Side-chain replacements in a nanobody against a class F sortase

The starting design was a nanobody (VHH) of 120 residues, set against a class F sortase from Pseudonocardiaceae, possibly a single domain of that protein. All structures and binding outcomes described here came from computational prediction, and none was measured at the bench. Residues are numbered sequentially along each chain, without an antibody numbering scheme.

Target sequence: MTASSAPTTVTTPPPGQRPGTIRLAAGGSARLVRREITPDGTLPIPESLDEAAWWGVGLGAPNGAAVLSGHVNWRGRTGPFDELWRAERGQPVTISDAAGLRWTYRVTEILTLHKDELPRHAERLFNARGPHRVVLVTCGGDFVGGTDGYRDNRIVVAEPVSPQAHLN

Starting nanobody sequence: DVQLVESGGGLVQPGGSLRLSCAASGDTSNFLFMGWYRQAPGKQRELVATIFGLGIIRYADSVKGRFTISRDNAKNTVYLQMNSLRPEDTAVYYCNAQVVDRSGTGYEYWGQGTLVTVSS

Predicted complex (target, then binder):
């Protein structure tokens, strides 16, 4: 067993989880779609409720942040990242990549950042260096007015777990 | 591979200005972060300024209001305009880039540095 910054790999898809998806602790689920950060530096917004936009490093990368943006709600329906507002440290995050390999993470950091504060944290949260991690970011939160109807990002950082994760 | 080449350093009097350039060459795919760090003799390397994507900019408190980072997307070049220079700005200035390739692997590159000396 390796104590590693890299996620544990599995040769077969996890039961009950489709390839190319993320599963959260309370059952939130989304398809992963690769998107690039916008030219003005804003986080990608997924085009449908059941998607999460993925940018940054890859799931198998030895270092750096794989960043996922997902909806809290959209057109009156609850999105898969709504549960991030109730996230707790230690909760599991399971990703099955396009090839069906399982990547298991555990929540280690949770923060809420006003849009104006994001620049102060962007390098720390999203850099391509440092320990490999998944960074989950909401595309919404409390409606407070503004460009998207939301002012805050809920951010959940999860780090790789050992091969003995019980999500299979 | 990516190579980063800094230019524009030199000797300048206090209150003067310099403009540093960092040209990237090689496999210049997607840059995630580009920026400037500096190291004075006997000190640790410290952040001066970074630009994330094309729009998120961070400055060290010590240079805020005096230095401006910018990026020319067409030339894969980042600049540092340094105004109102002080003796404590004397350092070797290093360009840094973080790149994610098509396979999703992250890399970090450093230039060799350009010396800035601010002295009467």

All three binding loops met the target. In CDR1, Leu32 rested on target Trp55, and Phe33 lay against target Ala122, Glu123, Phe126 and Asn127. In CDR2, Phe52 reached target Ile37, Trp55, Ala122 and Phe126, while Leu54 and Ile56 met target Pro39 and Pro119, respectively. In CDR3, Gln98 hydrogen-bonded to target Glu123 and the backbone of Ala128, Val100 lay against target Gly56 and Val57, Gly104 made a backbone hydrogen bond with target Gly58, and Glu108 formed a salt bridge with target Arg129.

A script chose the replacements. Each new design was built from, and compared with, the best one so far, called the working design.

1. Changing phenylalanine 52 to glutamine lowered predicted affinity. The ring had sat among the nonpolar side chains of target Ile37, Trp55, Ala122 and Phe126, where a polar amide would probably give up water with little in return. The model could not place this design reliably, and the starting sequence remained the working design.

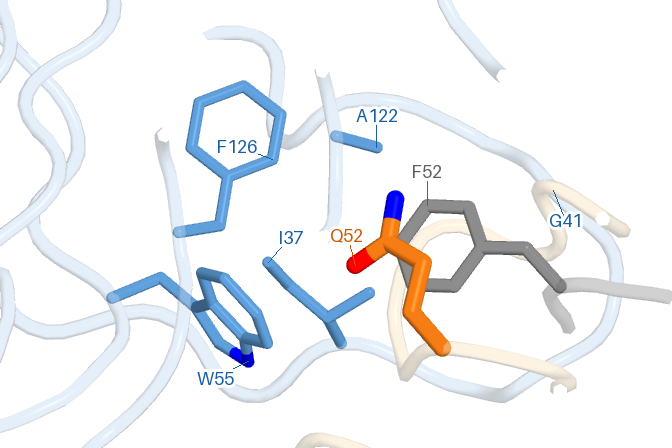
Phenylalanine 52 to glutamine near target Ile37, Trp55, Ala122 and Phe126, with the old side chain gray, the new one orange and target residues blue. The close-ups each come from a single predicted structure, whose polar contacts are dashed; the text follows the consensus of the predictions, so the two can differ.

2. With phenylalanine 33 changed to methionine and glutamate 108 to glutamine, the modelled interaction got weaker. Methionine lacks the flat ring that had lain against target Ala122, Glu123, Phe126 and Asn127, and neutral glutamine cannot form a salt bridge with target Arg129. Either loss could have mattered. The binding position was uncertain, and neither replacement was kept.

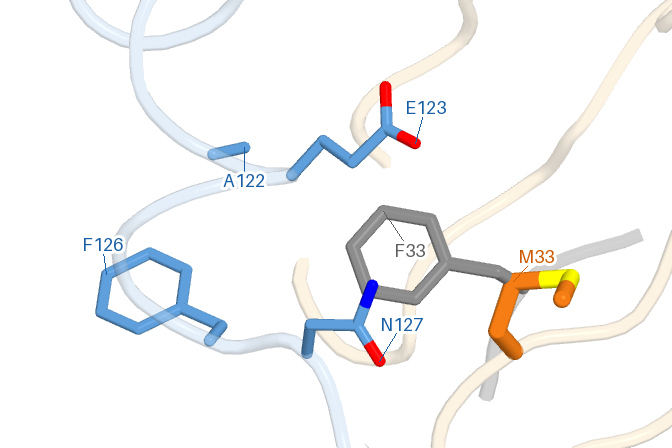
Phenylalanine 33 to methionine, with target Ala122, Glu123, Phe126 and Asn127.

3. Leucine 32 to alanine, leucine 54 to methionine and glutamate 108 to proline together made predicted affinity fall sharply. The leucines had touched target Trp55 and Pro39. Alanine offers less nonpolar surface, methionine is more flexible, and proline both constrains the backbone and removes the charge that paired with target Arg129. No dependable arrangement emerged to distinguish these effects, and the design was dropped.

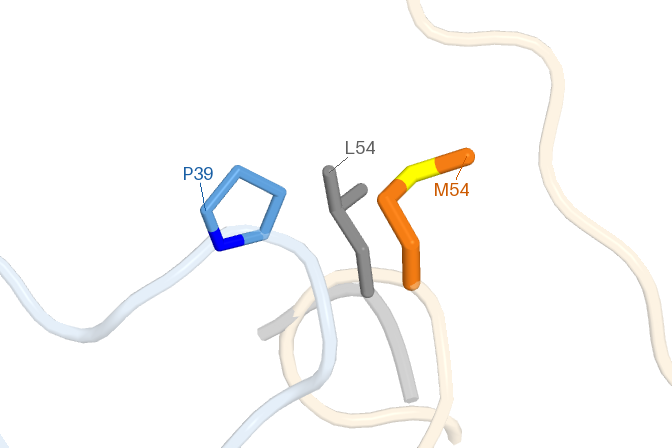
Leucine 54 to methionine beside target Pro39, with the variant laid onto the earlier design's pose.

4. The next design changed phenylalanine 52 to methionine, valine 100 to leucine and glycine 106 to aspartate, and its predicted affinity was much lower. Binder Gly106 had only grazed target Val57 and Ala128, so aspartate may have brought bulk and charge into a tight, nonpolar spot. The other replacements reshaped side chains already in contact with the target. The complex was too uncertain to assign a cause, and the working design stood.

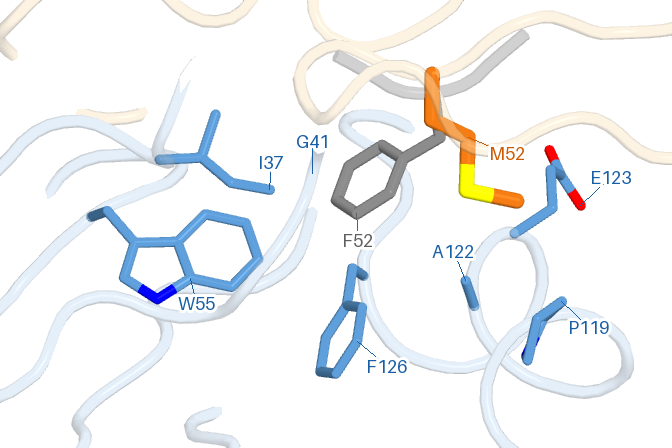
Phenylalanine 52 to methionine, overlaid on the earlier pose near target Ile37, Trp55, Ala122 and Phe126.

5. Replacing isoleucine 56 with phenylalanine and arginine 58 with tyrosine increased predicted affinity. In CDR2, Phe56 added target Leu118 to the existing Pro119 contact. Binder Tyr58 lay against target Pro119 and Arg120, whereas the arginine had merely brushed Arg120. Aromatic rings sit well against proline, and removing a positive charge near Arg120 may also have helped. The nanobody shifted, bringing its Asp61 into a salt bridge with target Arg120, although its Lys64 also approached that arginine and its Phe52 left target Ile37 and Trp55. Both replacements entered the working design.

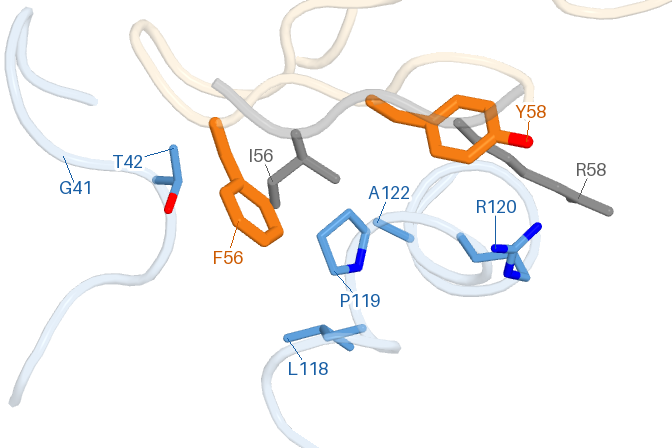
Isoleucine 56 to phenylalanine and arginine 58 to tyrosine, with target Leu118, Pro119 and Arg120.

6. Leucine 32 to glutamine, combined with tyrosine 58 to leucine, made the modelled interaction much weaker. The nanobody moved, and its Gln32 hydrogen-bonded to target Trp55 but lacked the leucine's contact with Gly56. Binder Leu58 still touched target Pro119 and Arg120. These contacts do little to explain so large a loss, though they show that a new hydrogen bond need not improve a design. The pair was discarded.

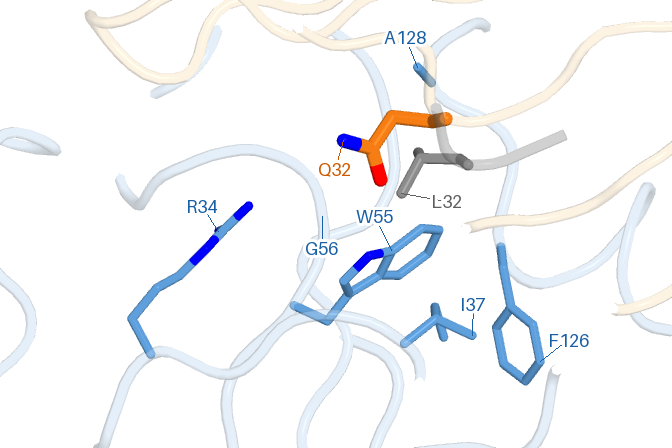
Leucine 32 to glutamine, with target Ile37, Trp55 and Gly56.

7. When phenylalanine 33 became lysine and valine 100 became tyrosine, predicted affinity decreased steeply. Lysine put a charge where a ring had met target Ala122 and Phe126, and tyrosine may have been too large for the space beside target Gly56 and Val57. Neither inference could be checked, since the model found no trustworthy placement. The working design was unchanged.

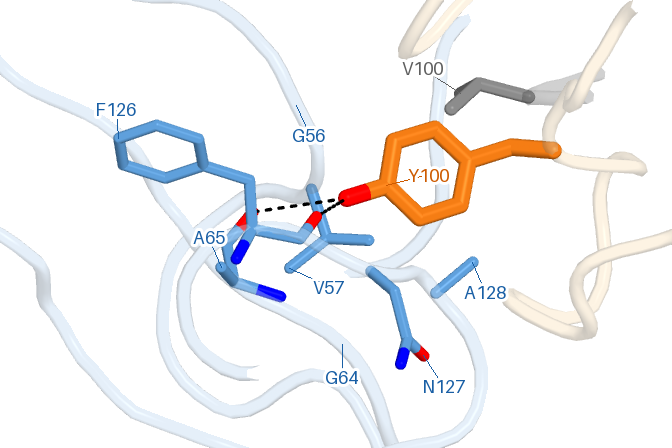
Valine 100 to tyrosine, with target Gly56, Val57 and Ala128.

8. Predicted affinity fell on changing leucine 32 to serine, isoleucine 57 to tryptophan and glycine 106 to leucine. The small Ser32 kept target Trp55 but lost Gly56. Binder Trp57 found no lasting partner, while Leu106 settled against target Ala128. As the nanobody shifted, its Phe52 regained target Ile37 and Trp55, but its Tyr58 left target Pro119, the Asp61 salt bridge broke, and Gln98 lost its hydrogen bond to target Glu123. The losses apparently outweighed the gains, and nothing was carried forward.

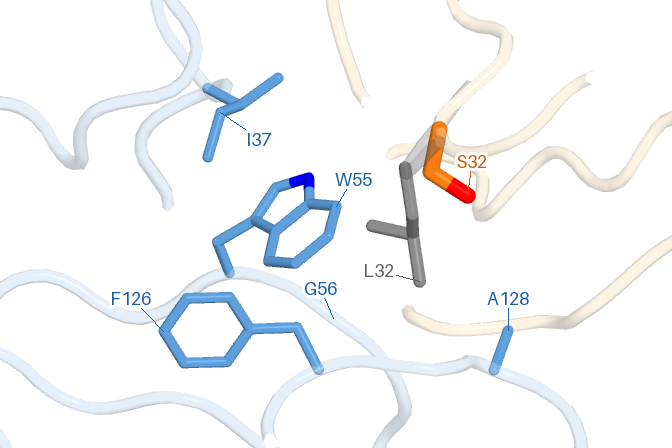
Leucine 32 to serine, with target Trp55, Gly56 and Phe126.

9. Asparagine 30 to isoleucine, phenylalanine 52 to valine and glycine 104 to leucine gave a stronger modelled interaction. Binder Leu104 preserved the backbone hydrogen bond with target Gly58 and added side-chain contact with that residue and target Gly16, Gln17, Arg18 and Trp54, covering surface that glycine could not. Binder Val52 exchanged target Ala122 and Phe126 for Trp55, while Ile30 only skimmed target Arg34 and Glu36. Binder Phe33 also reached target Trp55, and Phe56 reached target Gly41. The leucine is a plausible contributor, but the gain belonged to the set, which became the working design.

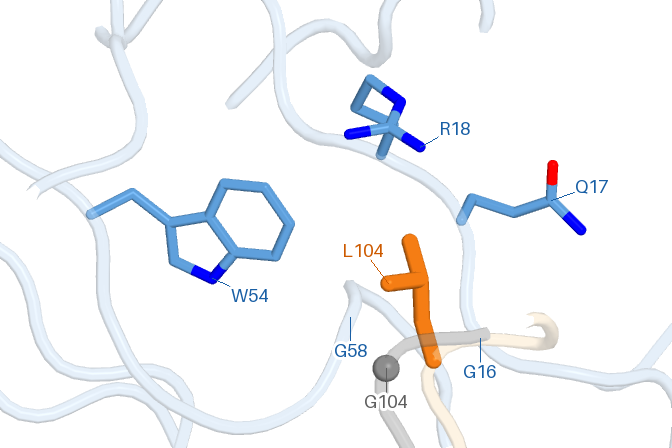
Glycine 104 to leucine, with target Gly16, Gln17, Arg18, Trp54 and Gly58.

10. On its own, methionine 34 to arginine raised predicted affinity. Neither side chain at this CDR1 position made steady contact with the target. Elsewhere, binder Val52 gained target Ile37, and binder Phe56 gained target Pro39 and Thr42. The effect was presumably indirect, perhaps through the seating of the loops, but the contacts do not reveal how it arose. The arginine joined the working design.

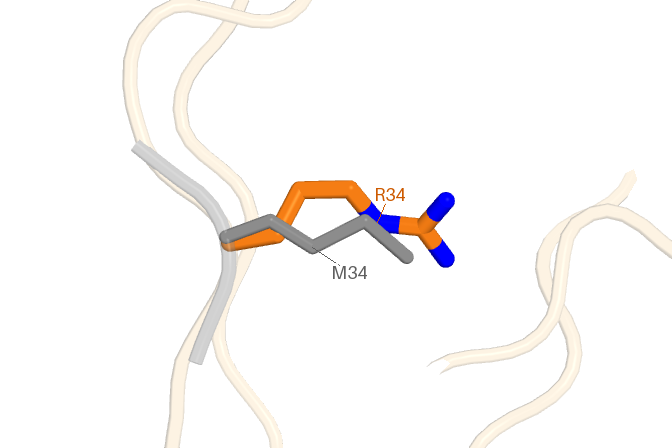
Methionine 34 to arginine, with no target residue close enough to be drawn.

11. Predicted affinity was far lower after glycine 55 was changed to leucine and threonine 105 to lysine. The CDR2 glycine had lightly touched target Ile37 and Pro39, whereas the leucine only brushed Gly41. In CDR3, Lys105 kept target Pro62 and added Pro15. Binder Leu54 and Phe56 gained contacts, but Phe33 and Val52 both left target Trp55, and the framework residue Tyr37 lost a hydrogen bond to target Arg129. Added bulk may have unsettled the fit. Both replacements were set aside.

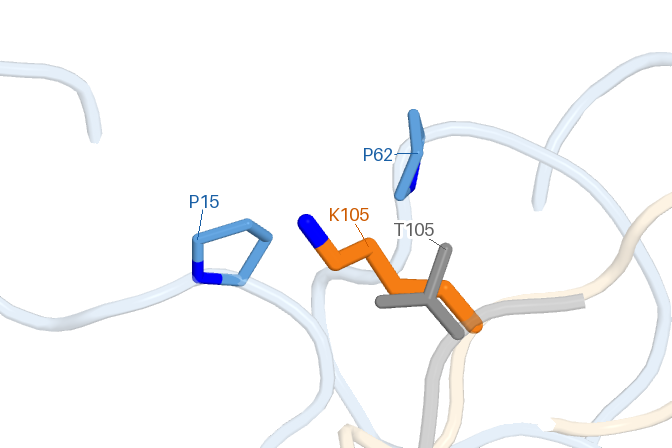
Threonine 105 to lysine, with target Pro15 and Pro62.

12. Changing tyrosine 58 to glutamine, glutamine 98 to methionine and leucine 104 to serine greatly weakened the modelled interaction. This removed the ring beside target Pro119 and Arg120, the amide bonded to target Glu123 and Ala128, and the nonpolar side chain against target Trp54. With separate parts of the interface altered and the docking uncertain, the loss could not be apportioned. The working design stayed in place.

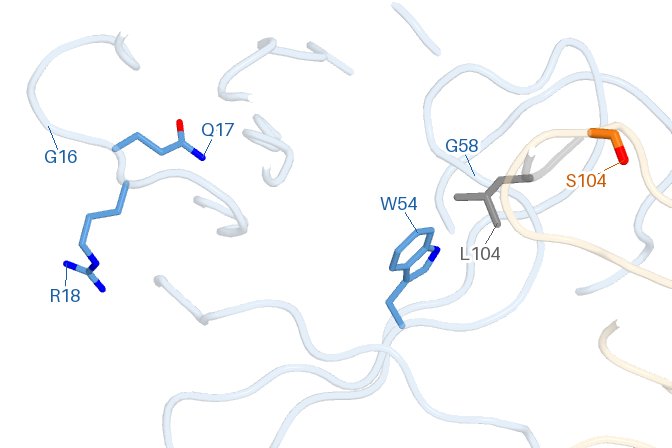
Leucine 104 to serine, with target Gly16, Gln17, Arg18, Trp54 and Gly58.

13. The single replacement of phenylalanine 56 with lysine caused a large fall in predicted affinity. The ring had spanned target Pro39, Gly41, Thr42 and Pro119, of which lysine retained only Pro119. Binder Leu54 also lost target Glu36 and its backbone hydrogen bond with target Ile37, and binder Tyr37 lost its bond to target Arg129. A broad, uncharged side chain seemed to hold CDR2 against these target loops better than a slender, charged one. Phenylalanine was retained.

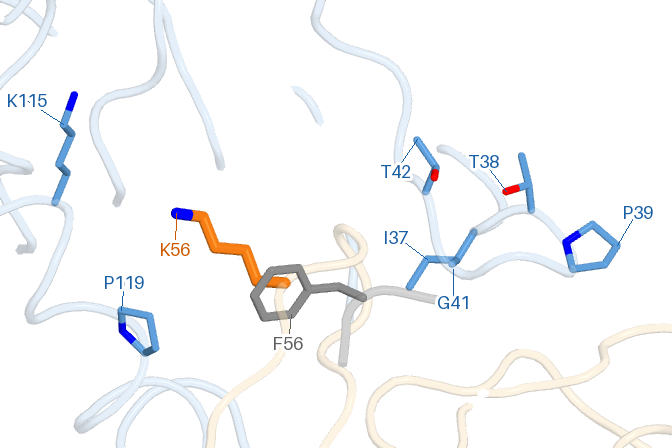
Phenylalanine 56 to lysine, with target Pro39, Gly41, Thr42 and Pro119.

14. Leucine 104 to lysine, also made alone, decreased predicted affinity sharply. The backbone hydrogen bond with target Gly58 survived, but the side chain left target Gly16, Gln17, Arg18 and Trp54 and lay near target Arg34. Lost nonpolar contact and repulsion between positive charges probably both counted. The nanobody shifted, and although its Val52 and Leu54 found new partners, its Phe33 lost target Trp55 and its Tyr37 lost the bond to target Arg129. Leucine stayed in the working design.

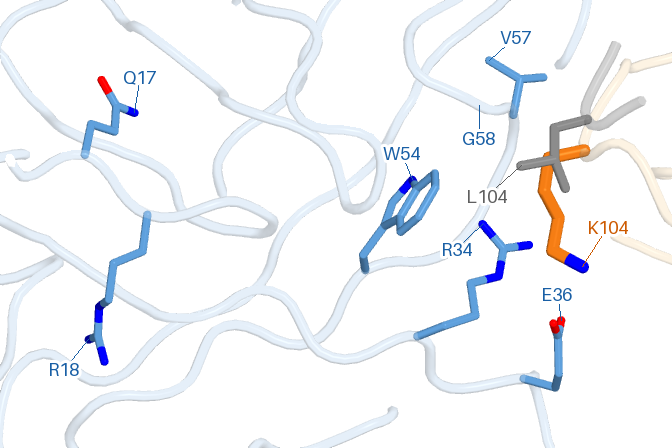
Leucine 104 to lysine, with target Gln17, Arg18, Arg34, Trp54 and Gly58.

15. Returning arginine 34 to methionine and phenylalanine 56 to isoleucine left the modelled interaction much weaker. Binder position 34 again had no steady partner. Like the lysine in design 13, Ile56 held only target Pro119, and binder Leu54 again lost its hold on target Glu36 and Ile37. Binder Val100 gained target Val57, but Phe33 left target Trp55. The pattern supported a role for the ring, although design 10 suggested that losing the arginine also contributed. Neither reversal was kept.

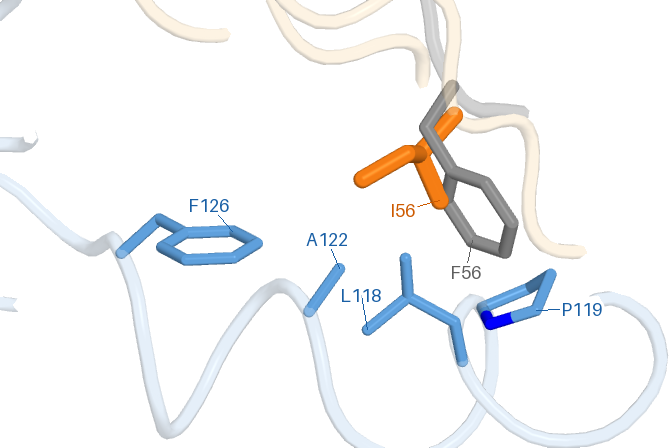
Phenylalanine 56 to isoleucine near target Leu118, Pro119, Ala122 and Phe126, with the old binder laid onto the new pose.

16. With leucine 54 changed to valine and glutamine 98 to tryptophan, predicted affinity fell a long way. Valine shortened a side chain that had met target Glu36 and Thr38. The bulky tryptophan was unlikely to reproduce glutamine's hydrogen bonds to target Glu123 and Ala128. The model gave no reliable complex in which to separate the two effects, and the design was dropped.

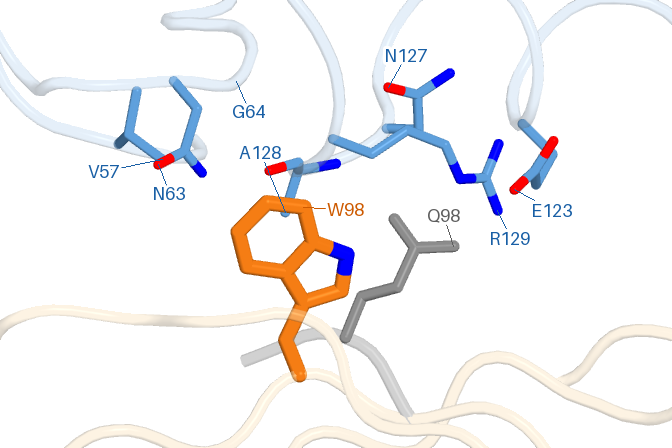
Glutamine 98 to tryptophan, overlaid on the earlier pose near target Glu123, Asn127, Ala128 and Arg129.

Design 10 was the best overall, with a confidently modelled interface and a predicted affinity far higher than that of the starting design. It carried the replacements Ile30, Arg34, Val52, Phe56, Tyr58 and Leu104.

Final nanobody sequence: DVQLVESGGGLVQPGGSLRLSCAASGDTSIFLFRGWYRQAPGKQRELVATIVGLGFIYYADSVKGRFTISRDNAKNTVYLQMNSLRPEDTAVYYCNAQVVDRSLTGYEYWGQGTLVTVSS

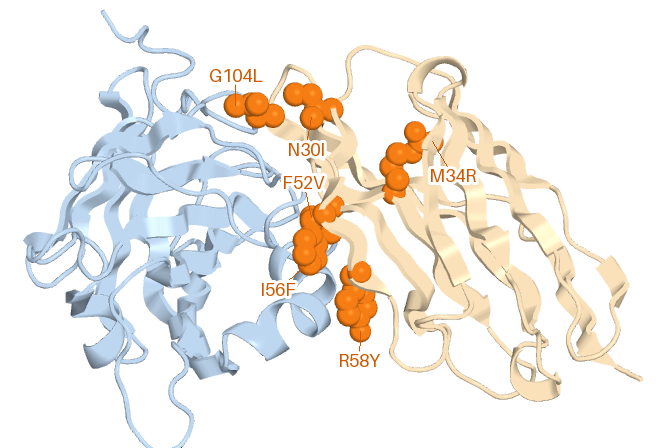
The whole final complex, with the target pale blue, the binder pale orange and side chains that differ from the start shown as orange spheres.

Against this target, the predictions favored an aromatic ring at binder position 56, reaching from target Pro39 to Pro119, and leucine at 104, beside target Trp54. Single replacements supported both, as well as the indirect benefit of binder Arg34. They also favored nonpolar cover of target Trp55 by binder Leu32, Phe33 and Val52, with no ring required at 52, and binder Tyr58 against target Pro119 and Arg120, though these preferences rested largely on combined replacements.

The favored design also held a set of polar contacts: binder Gln98 with target Glu123 and Ala128, binder Tyr37 with target Glu123 and Arg129, and salt bridges from binder Asp61 and Glu108 to target Arg120 and Arg129, respectively. Backbone hydrogen bonds joined binder Leu54 and Leu104 to target Ile37 and Gly58. The clearest choices to avoid, by these predictions, were lysine at binder position 56 or 104 and glutamine at 52. Designs that altered Gln98 or Glu108, or added bulk at binder positions 55, 100 or 106, were also disfavored, although none of those replacements was tested alone.